Fitting a nanobody to the loops of a RidA protein

How can a binder grip a surface made mostly of loops, where greasy side chains lie among exposed backbone groups and a few charges? It has to cover the nonpolar patches without leaving buried polar atoms short of partners. That is the problem posed by this site on a RidA family protein from Dyella, and the binder is a 122-residue nanobody. All structures and outcomes here are computed, so every effect on binding is a prediction.

The target sequence: MDTIERIQPSSLFTIPGIKAAARVGNLLFVSGQVPLGPTGELVGIGDFRMQAEQVFSNLGAALKAGDSGFDRIIKLTSFFTDIGRDLPAFREVRDRHIASEHATASSAIQVAQLFHPAAWLEVEAVALCGN

The starting nanobody: QVQLQESGGGLVQAGGSLRLSCAASGTDSIILDMGWYRQAPGKERELVAGITFIGVTKYADSVKGRFTISRDNAKNTVYLQMNSLKPEDTAVYYCAVEAITRETKRTLSTYWGQGTQVTVSS

The predicted pose of the binder on its target:
């Protein structure tokens, strides 16, 4: 019988009704991370690189809390509001956090609007967890 | 640009209640954080309560437990429920909203209402 563990690190802002990640067996499902700081304010309005750094910092915290890391991501799904403008900067930030030997399965998708209307990026992940 | 429509002020006896409303409109803007400020005669304008786009609230110490801020994102409207009013709550109350332009989503601008008088008699 599989048990779902729900994970919320204290370093991440808690969105009502959502946990930062959920784990079942050796799989970790990380909620889409937006550029919210620990107090719930949006970081980097008008500055994509600042938003992307906050998103990857949040993703790293959720992965770590789930006994995982950037080197254990199976699938990365990235949502943009303007992918043509922002994909080059996204790749630069991603590559600083995920070494090329750990390249993931990936989707990059443009949407009309994200959860927070000033957010330009949201990233979710599926990862291996545990030993 | 953002236009603000405030309502709900007036005269009330101490211990009474009032509910302020502020509706924000503007087709070229997305409304983010909203709040209420107040200014009593001879005093500086001060934050009373704020609410972020995602619902995180903040209150001045003097109003905690008595005032409740809420918002309806579908109507771009912020409310201030003021209970257990005291004479020291007498002030002009101003709605404030932050917004970004819909096209660029880059520049954050703050818009202010014209103010509504709240008078609490002893």
């Amino acid at each position: 019988m599989d048990t779902i563990e729900r994970i919320q690190p204290s370093s991440l802002f808690t969105i009502p009704g959502i946990k930062a990640a959920a784990r079942v067996g050796n799989l970790l499902f990380v909620s889409g991370q937006v550029p919210l700081g620990p107090t719930g304010e949006l970081v980097g309005i008008g500055d994509f690189r600042m938003q992307a750094e906050q998103v990857f910092s949040n993703l790293g915290a959720a992965l770590k809390a789930g006994d995982s890391g950037f080197d254990r991501i199976i699938k990365l799904t990235s949502f943009f509001t303007d992918i043509g403008r922002d994909l080059p900067a996204f790749r630069e930030v991603r590559d600083r956090h995920i070494a090329s030997e750990h390249a993931t399965a990936s989707s990059a998708i443009q949407v009309a609007q994200l959860f927070h209307p000033a957010a330009w990026l949201e990233v979710e992940a599926v990862a291996l967890c545990g030993n | 640009q953002v236009q603000l429509q405030e309502s709900g002020g007036g005269l009330v006896q101490a211990g009474g209640s009032l509910r302020l409303s502020c509706a924000a409109s503007g087709t070229d803007s997305i409304i983010l954080d909203m709040g209420w400020y107040r200014q009593a005669p001879g005093k500086e304008r001060e934050l009373v309560a704020g609410i972020t786009f995602i619902g995180v609230t903040k209150y001045a110490d003097s109003v905690k437990g008595r005032f409740t801020i809420s918002r309806d994102n579908a109507k771009n409207t912020v409310y201030l429920q003021m209970n257990s009013l005291k004479p020291e709550d007498t002030a002009v109350y101003y709605c404030a909203v932050e917004a970004i332009t819909r096209e660029t989503k880059r520049t954050l601008s703050t818009y202010w209402g014209q103010g509504t008088q709240v008078t609490v008699s002893s």

Residues are numbered sequentially along each chain, not by an antibody scheme. At the start, the nanobody's Ile30 and Leu32 in CDR1 and Phe53 in CDR2 gather around the target's Pro117, while Ile54 and Val56 rest on the target's Phe13. CDR3 reaches the target's Ala118, Gly46 and Trp120. Every edit is made in the nanobody, on the best design so far.

What happens if Lys105 to Asp and Arg106 to Phe are made together in CDR3? Predicted binding is reduced. Lys105 only grazes the target, but Arg106 hydrogen-bonds to the backbone of the target's Gly46 and lies against Trp120, though near the like-charged Arg85. Phe cannot make that side-chain bond, and Asp reverses a charge. The mutant cannot be placed reliably, so either edit could be responsible.

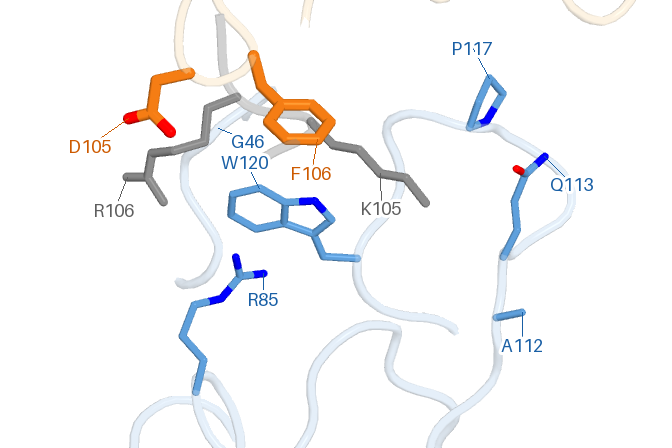
Arg106 to Phe and Lys105 to Asp near the target's Gly46, Arg85 and Trp120, with old side chains gray, new ones orange and target residues blue. Here and below, any dashes link polar atoms that lie close in one sampled model; a bond that most other predictions lack is treated as absent in the text.

What about Ile30 to Met, Phe53 to Leu, Ile54 to Val and Lys105 to Arg? This mutant is predicted to bind worse, and its position on the target is uncertain. Each edit is chemically mild, yet three reshape side chains that cover the target's Pro117, His116, Phe13 and Phe115. Their separate effects cannot be told apart.

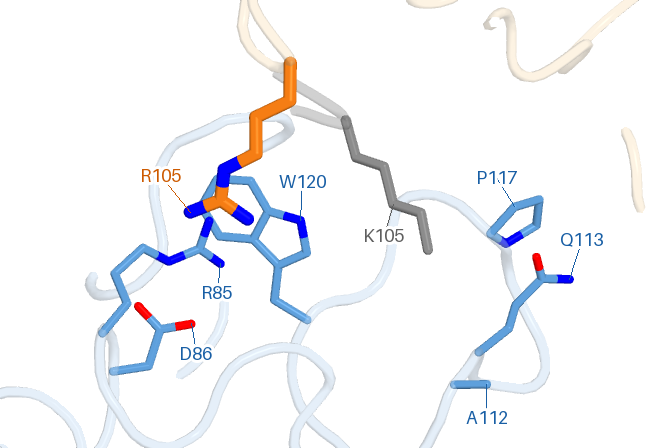
Lys105 to Arg, laid onto the earlier pose, near the target's Gln113, Pro117 and Trp120.

How does Ile54 to Ser fare alone? It is computed to be unfavorable, with no dependable binding arrangement. Ile54 lies against the rings of the target's Phe13 and Phe115, and a small hydroxyl side chain is probably a poor substitute for that nonpolar cover.

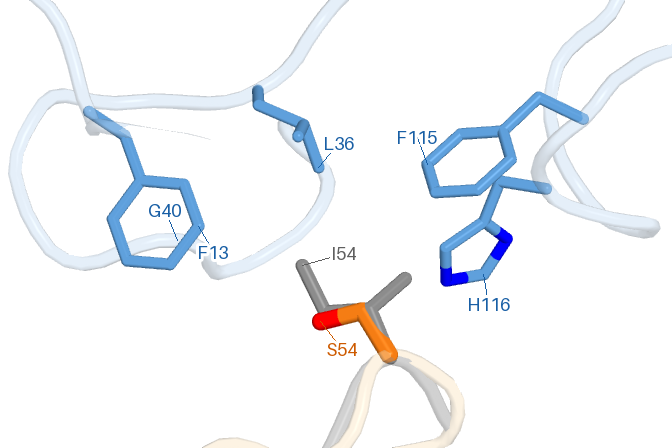
Ile54 to Ser, laid onto the earlier pose, beside the target's Phe13, Leu36 and Phe115.

What does Val56 to Gly do in CDR2? Predicted binding is improved. Val56 leans on the target's Phe13, whereas Gly only brushes Phe13 and Thr39. In exchange, the nanobody's Thr52 now meets the target's Gly40 and Glu41, and Ile54 reaches Leu36, although Leu32 slips off Pro117. Removing the side chain seems to let the loop settle closer. This mutant becomes the best design so far.

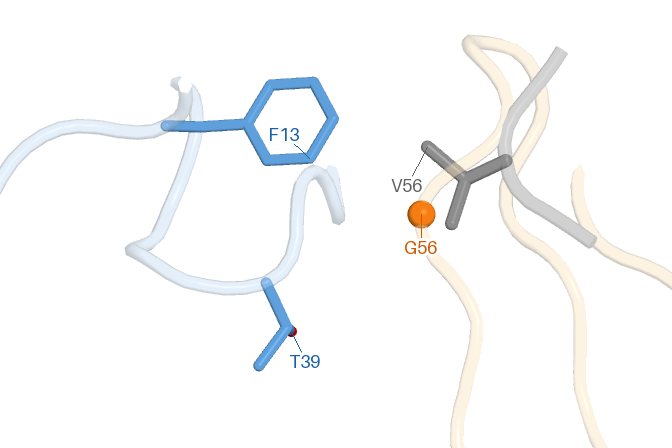
Val56 to Gly beside the target's Phe13 and Thr39.

Does Ile100 to Val in CDR3 make a difference? Predicted binding is essentially unchanged. Ile100 touches the target's Ala118, while the shorter Val just skims Ile45, suggesting that the Ala118 contact contributes little. Ile100 stays.

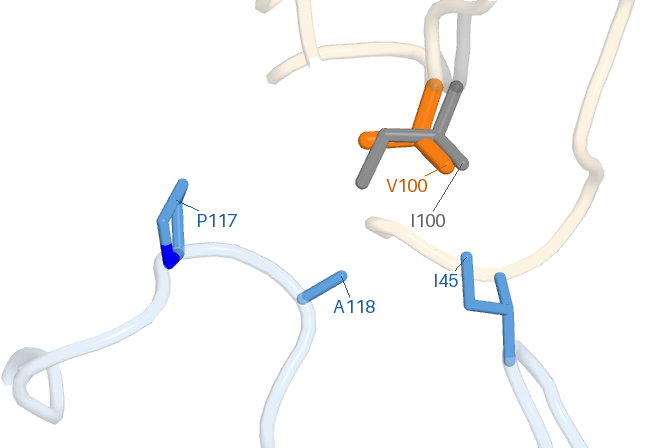
Ile100 to Val near the target's Ile45, Pro117 and Ala118.

What follows from Ile31 to Thr, Thr52 to Val, Gly56 to Val and Glu98 to Lys? The set is computed to be unfavorable, and no clear pose emerges. Neither Ile31 nor Glu98 has a lasting target contact, but Thr52 hydrogen-bonds to the backbone of the target's Gly40. Val has Thr's shape without its hydroxyl, and restoring Val56 undoes the earlier gain. Both are plausible causes.

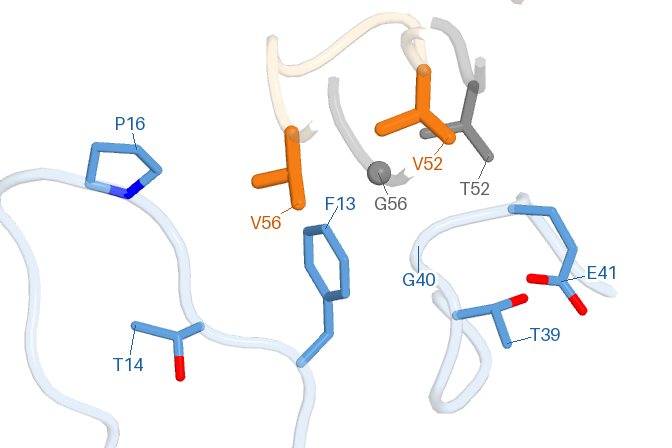
Thr52 to Val and Gly56 to Val near the target's Phe13, Thr39, Gly40 and Glu41.

What if Ile54 to Val and Lys105 to Arg return as a pair? The mutant is predicted to bind better, and both edits are kept. Val54 holds the target's Phe13, Leu36 and Gly40 and adds Phe115. Where Lys105 hardly engaged, Arg105 lies against the target's Gln113 and hydrogen-bonds to it and to the Pro117 backbone, while its own backbone bonds to Trp120. Leu32 also regains Pro117. Either edit may carry the gain, and their earlier showing, with Val56 and two other edits present, illustrates how context can mask useful changes.

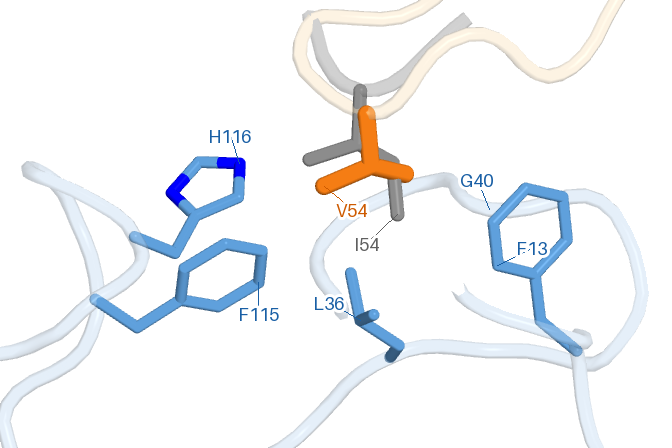
Ile54 to Val among the target's Phe13, Leu36, Gly40 and Phe115.

What is the effect of Arg105 to His? Predicted binding is reduced. His keeps the hydrogen bond to the target's Pro117 backbone but loses Gln113 and Trp120. Arg's length and multiple donors probably let it bridge partners that His cannot span.

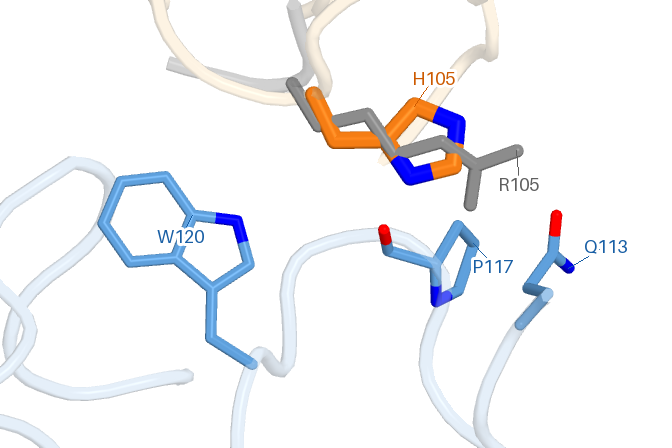
Arg105 to His near the target's Gln113, Pro117 and Trp120.

How do Thr52 to Asn and Ile100 to Gln work out? Predicted binding is sharply reduced, and the mutant finds no convincing placement. Asn may not reproduce Thr's bond to the target's Gly40, and Gln puts a polar group beside Ala118. The blame cannot be divided.

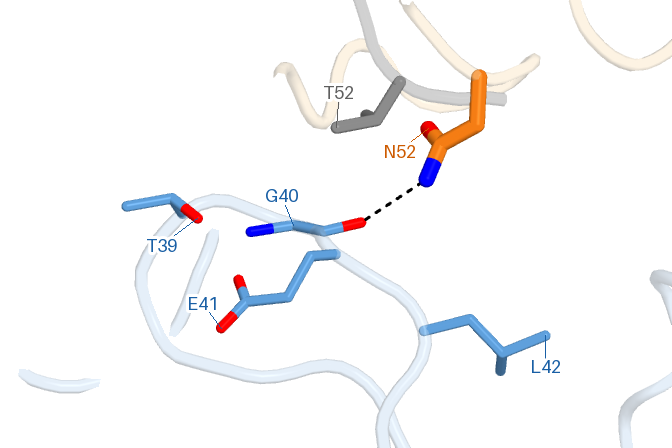
Thr52 to Asn near the target's Thr39, Gly40 and Glu41.

And Thr52 to Ser with Arg105 to Met? This pair is predicted to bind much worse. Ser keeps the bond to the target's Gly40 but, lacking Thr's methyl, no longer touches Glu41. Met rests on Pro117 and keeps the backbone bond to Trp120, yet loses the bonds to Gln113 and Pro117. Both losses may count, and the second fits the His result.

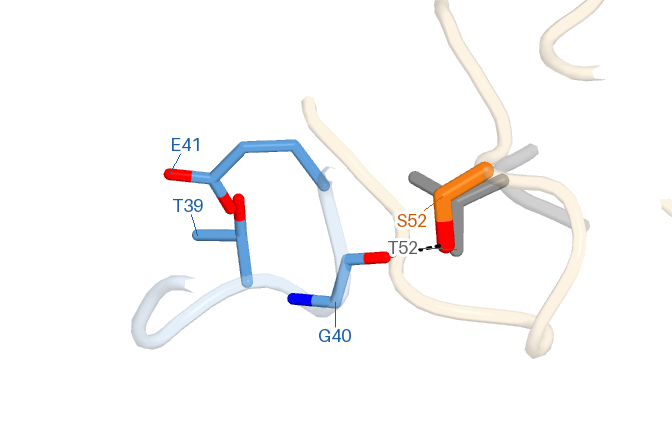
Thr52 to Ser beside the target's Thr39, Gly40 and Glu41.

What comes of Phe53 to Ile, Val54 to Leu, Arg105 to Gln and Arg106 to Lys? They are computed to be strongly unfavorable, leaving the pose unresolved. The ring against the target's His116 and Pro117 is gone, the side chain facing Phe13 grows, and the ones at Gln113 and Trp120 shorten. Any of these could contribute.

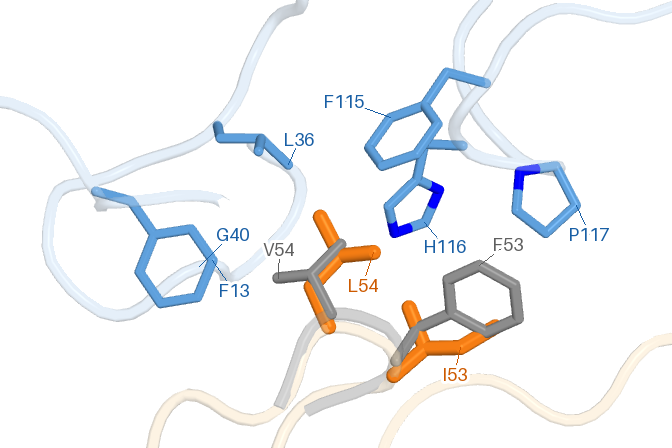
Val54 to Leu and Phe53 to Ile near the target's Phe13, Phe115, His116 and Pro117.

What about Leu32 to Phe, Phe53 to Ala, Gly55 to Leu and Gly56 to Pro? Predicted binding falls steeply, and the model cannot seat the mutant with confidence. The first two edits redistribute bulk around the target's Pro117. The others replace flexible glycines near Phe13, which may disturb the shape of CDR2.

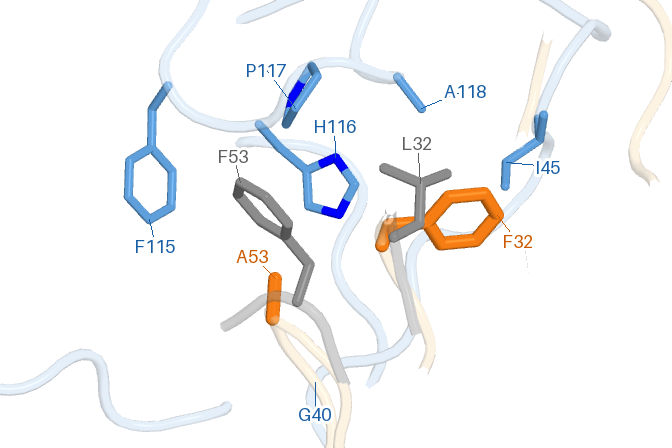
Leu32 to Phe and Phe53 to Ala, laid onto the earlier pose, near the target's His116 and Pro117.

Does Thr107 to Asn in CDR3 matter? Predicted binding stays about level, and the edit is not kept. Neither residue holds a steady target contact. Arg105 loses its backbone bond to the target's Trp120, so that bond appears dispensable.

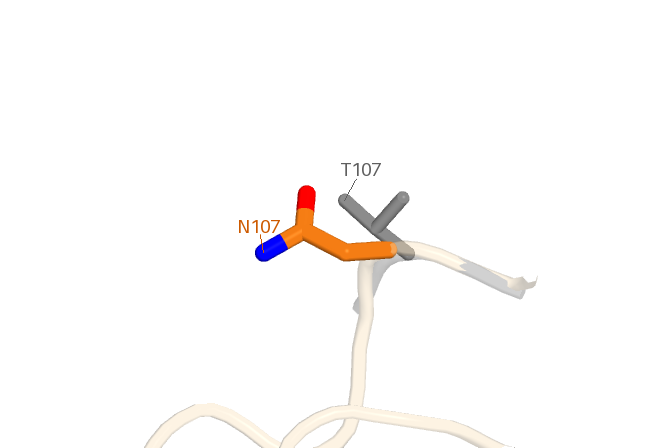
Thr107 to Asn, with no target residue close enough to draw.

How does Gly55 to Asp fare? The mutant is predicted to bind about as well as before, so Gly55 remains. Both residues scarcely reach the target's Phe13, and the new charge presumably stays in solvent.

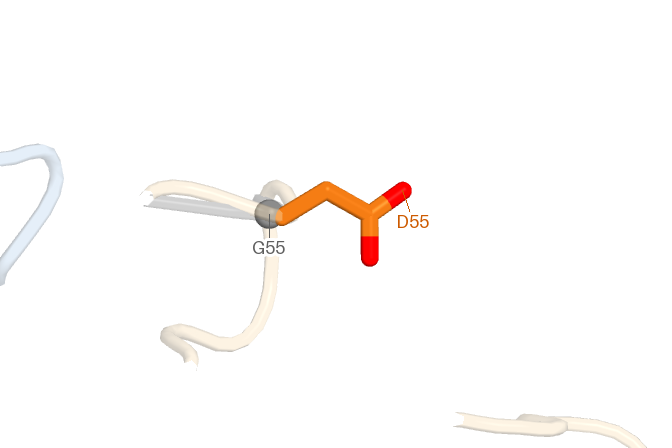
Gly55 to Asp, with no target residue close enough to draw.

What happens with Ser29 to Arg, Phe53 to Tyr, Thr101 to Asp and Thr107 to Asn? Predicted binding is improved, and all four carry forward. Tyr53 keeps a ring against the target's His116 and Pro117, while the other three positions make no lasting contact before or after. Leu32 gains His116, and Arg105 again loses its bond to Trp120. These contacts do not clearly explain the gain, and no single edit can claim it.

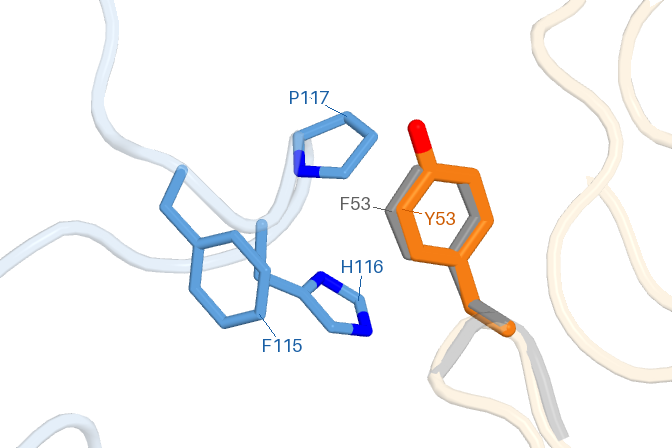
Phe53 to Tyr beside the target's Phe115, His116 and Pro117.

What do Thr52 to Pro and Arg106 to Ala bring? The mutant is predicted to bind worse. Ala106 still touches the target's Trp120 and removes the like charge near Arg85, and Ile100 gains Pro117. But Pro52 lets go of Gly40 and Glu41, and Val54 loses Leu36 and Gly40. A loosened CDR2 is a likely explanation, though neither edit is tested alone.

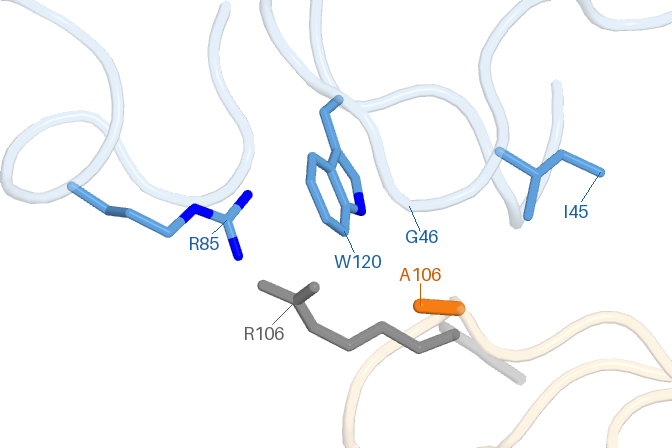
Arg106 to Ala near the target's Gly46, Arg85 and Trp120.

What about Tyr53 to Val, Val54 to Thr, Ile100 to Val and Arg106 to His? Predicted binding is greatly reduced, with no trustworthy pose. Val100 made little difference earlier, so suspicion falls on the lost ring at the target's Pro117, the hydroxyl introduced beside Phe13, or the shorter side chain at Trp120.

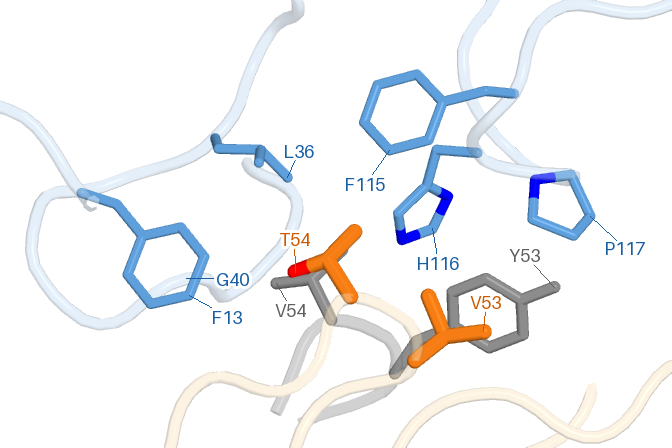
Val54 to Thr and Tyr53 to Val near the target's Phe13, Phe115, His116 and Pro117.

The best design overall carries Ser29 to Arg, Phe53 to Tyr, Ile54 to Val, Val56 to Gly, Thr101 to Asp, Lys105 to Arg and Thr107 to Asn. It is predicted to bind far better than the start, with moderate confidence in its modeled interface.

Its sequence: QVQLQESGGGLVQAGGSLRLSCAASGTDRIILDMGWYRQAPGKERELVAGITYVGGTKYADSVKGRFTISRDNAKNTVYLQMNSLKPEDTAVYYCAVEAIDRETRRNLSTYWGQGTQVTVSS

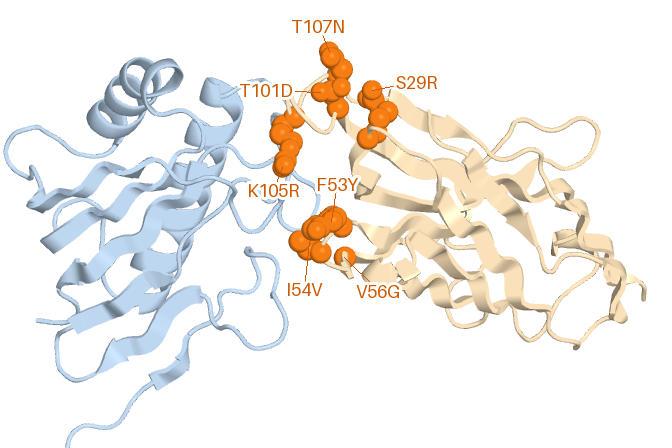
The final complex, with the target pale blue, the nanobody pale orange and side chains that differ from the start as orange spheres.

So what does this target want? The predictions favor a compact nonpolar side chain at nanobody position 54, against the target's Phe13, Leu36 and Phe115, and Gly at 56, which seems to let Thr52 settle against Gly40 and Glu41. They favor Arg at 105, bonding to Gln113 and the Pro117 backbone. Around His116 and Pro117, the best designs keep Ile30, Leu32 and an aromatic ring at 53, while Arg106 covers Trp120. Positions 55, 100 and 107 tolerate the single changes tried.

The predictions argue against Ser at 54, Val at 56 and His at 105. Replacing Thr52, Arg106 or the ring at 53 with a different kind of side chain, or even Arg106 with Lys, also looks risky, although that evidence comes only from combined edits.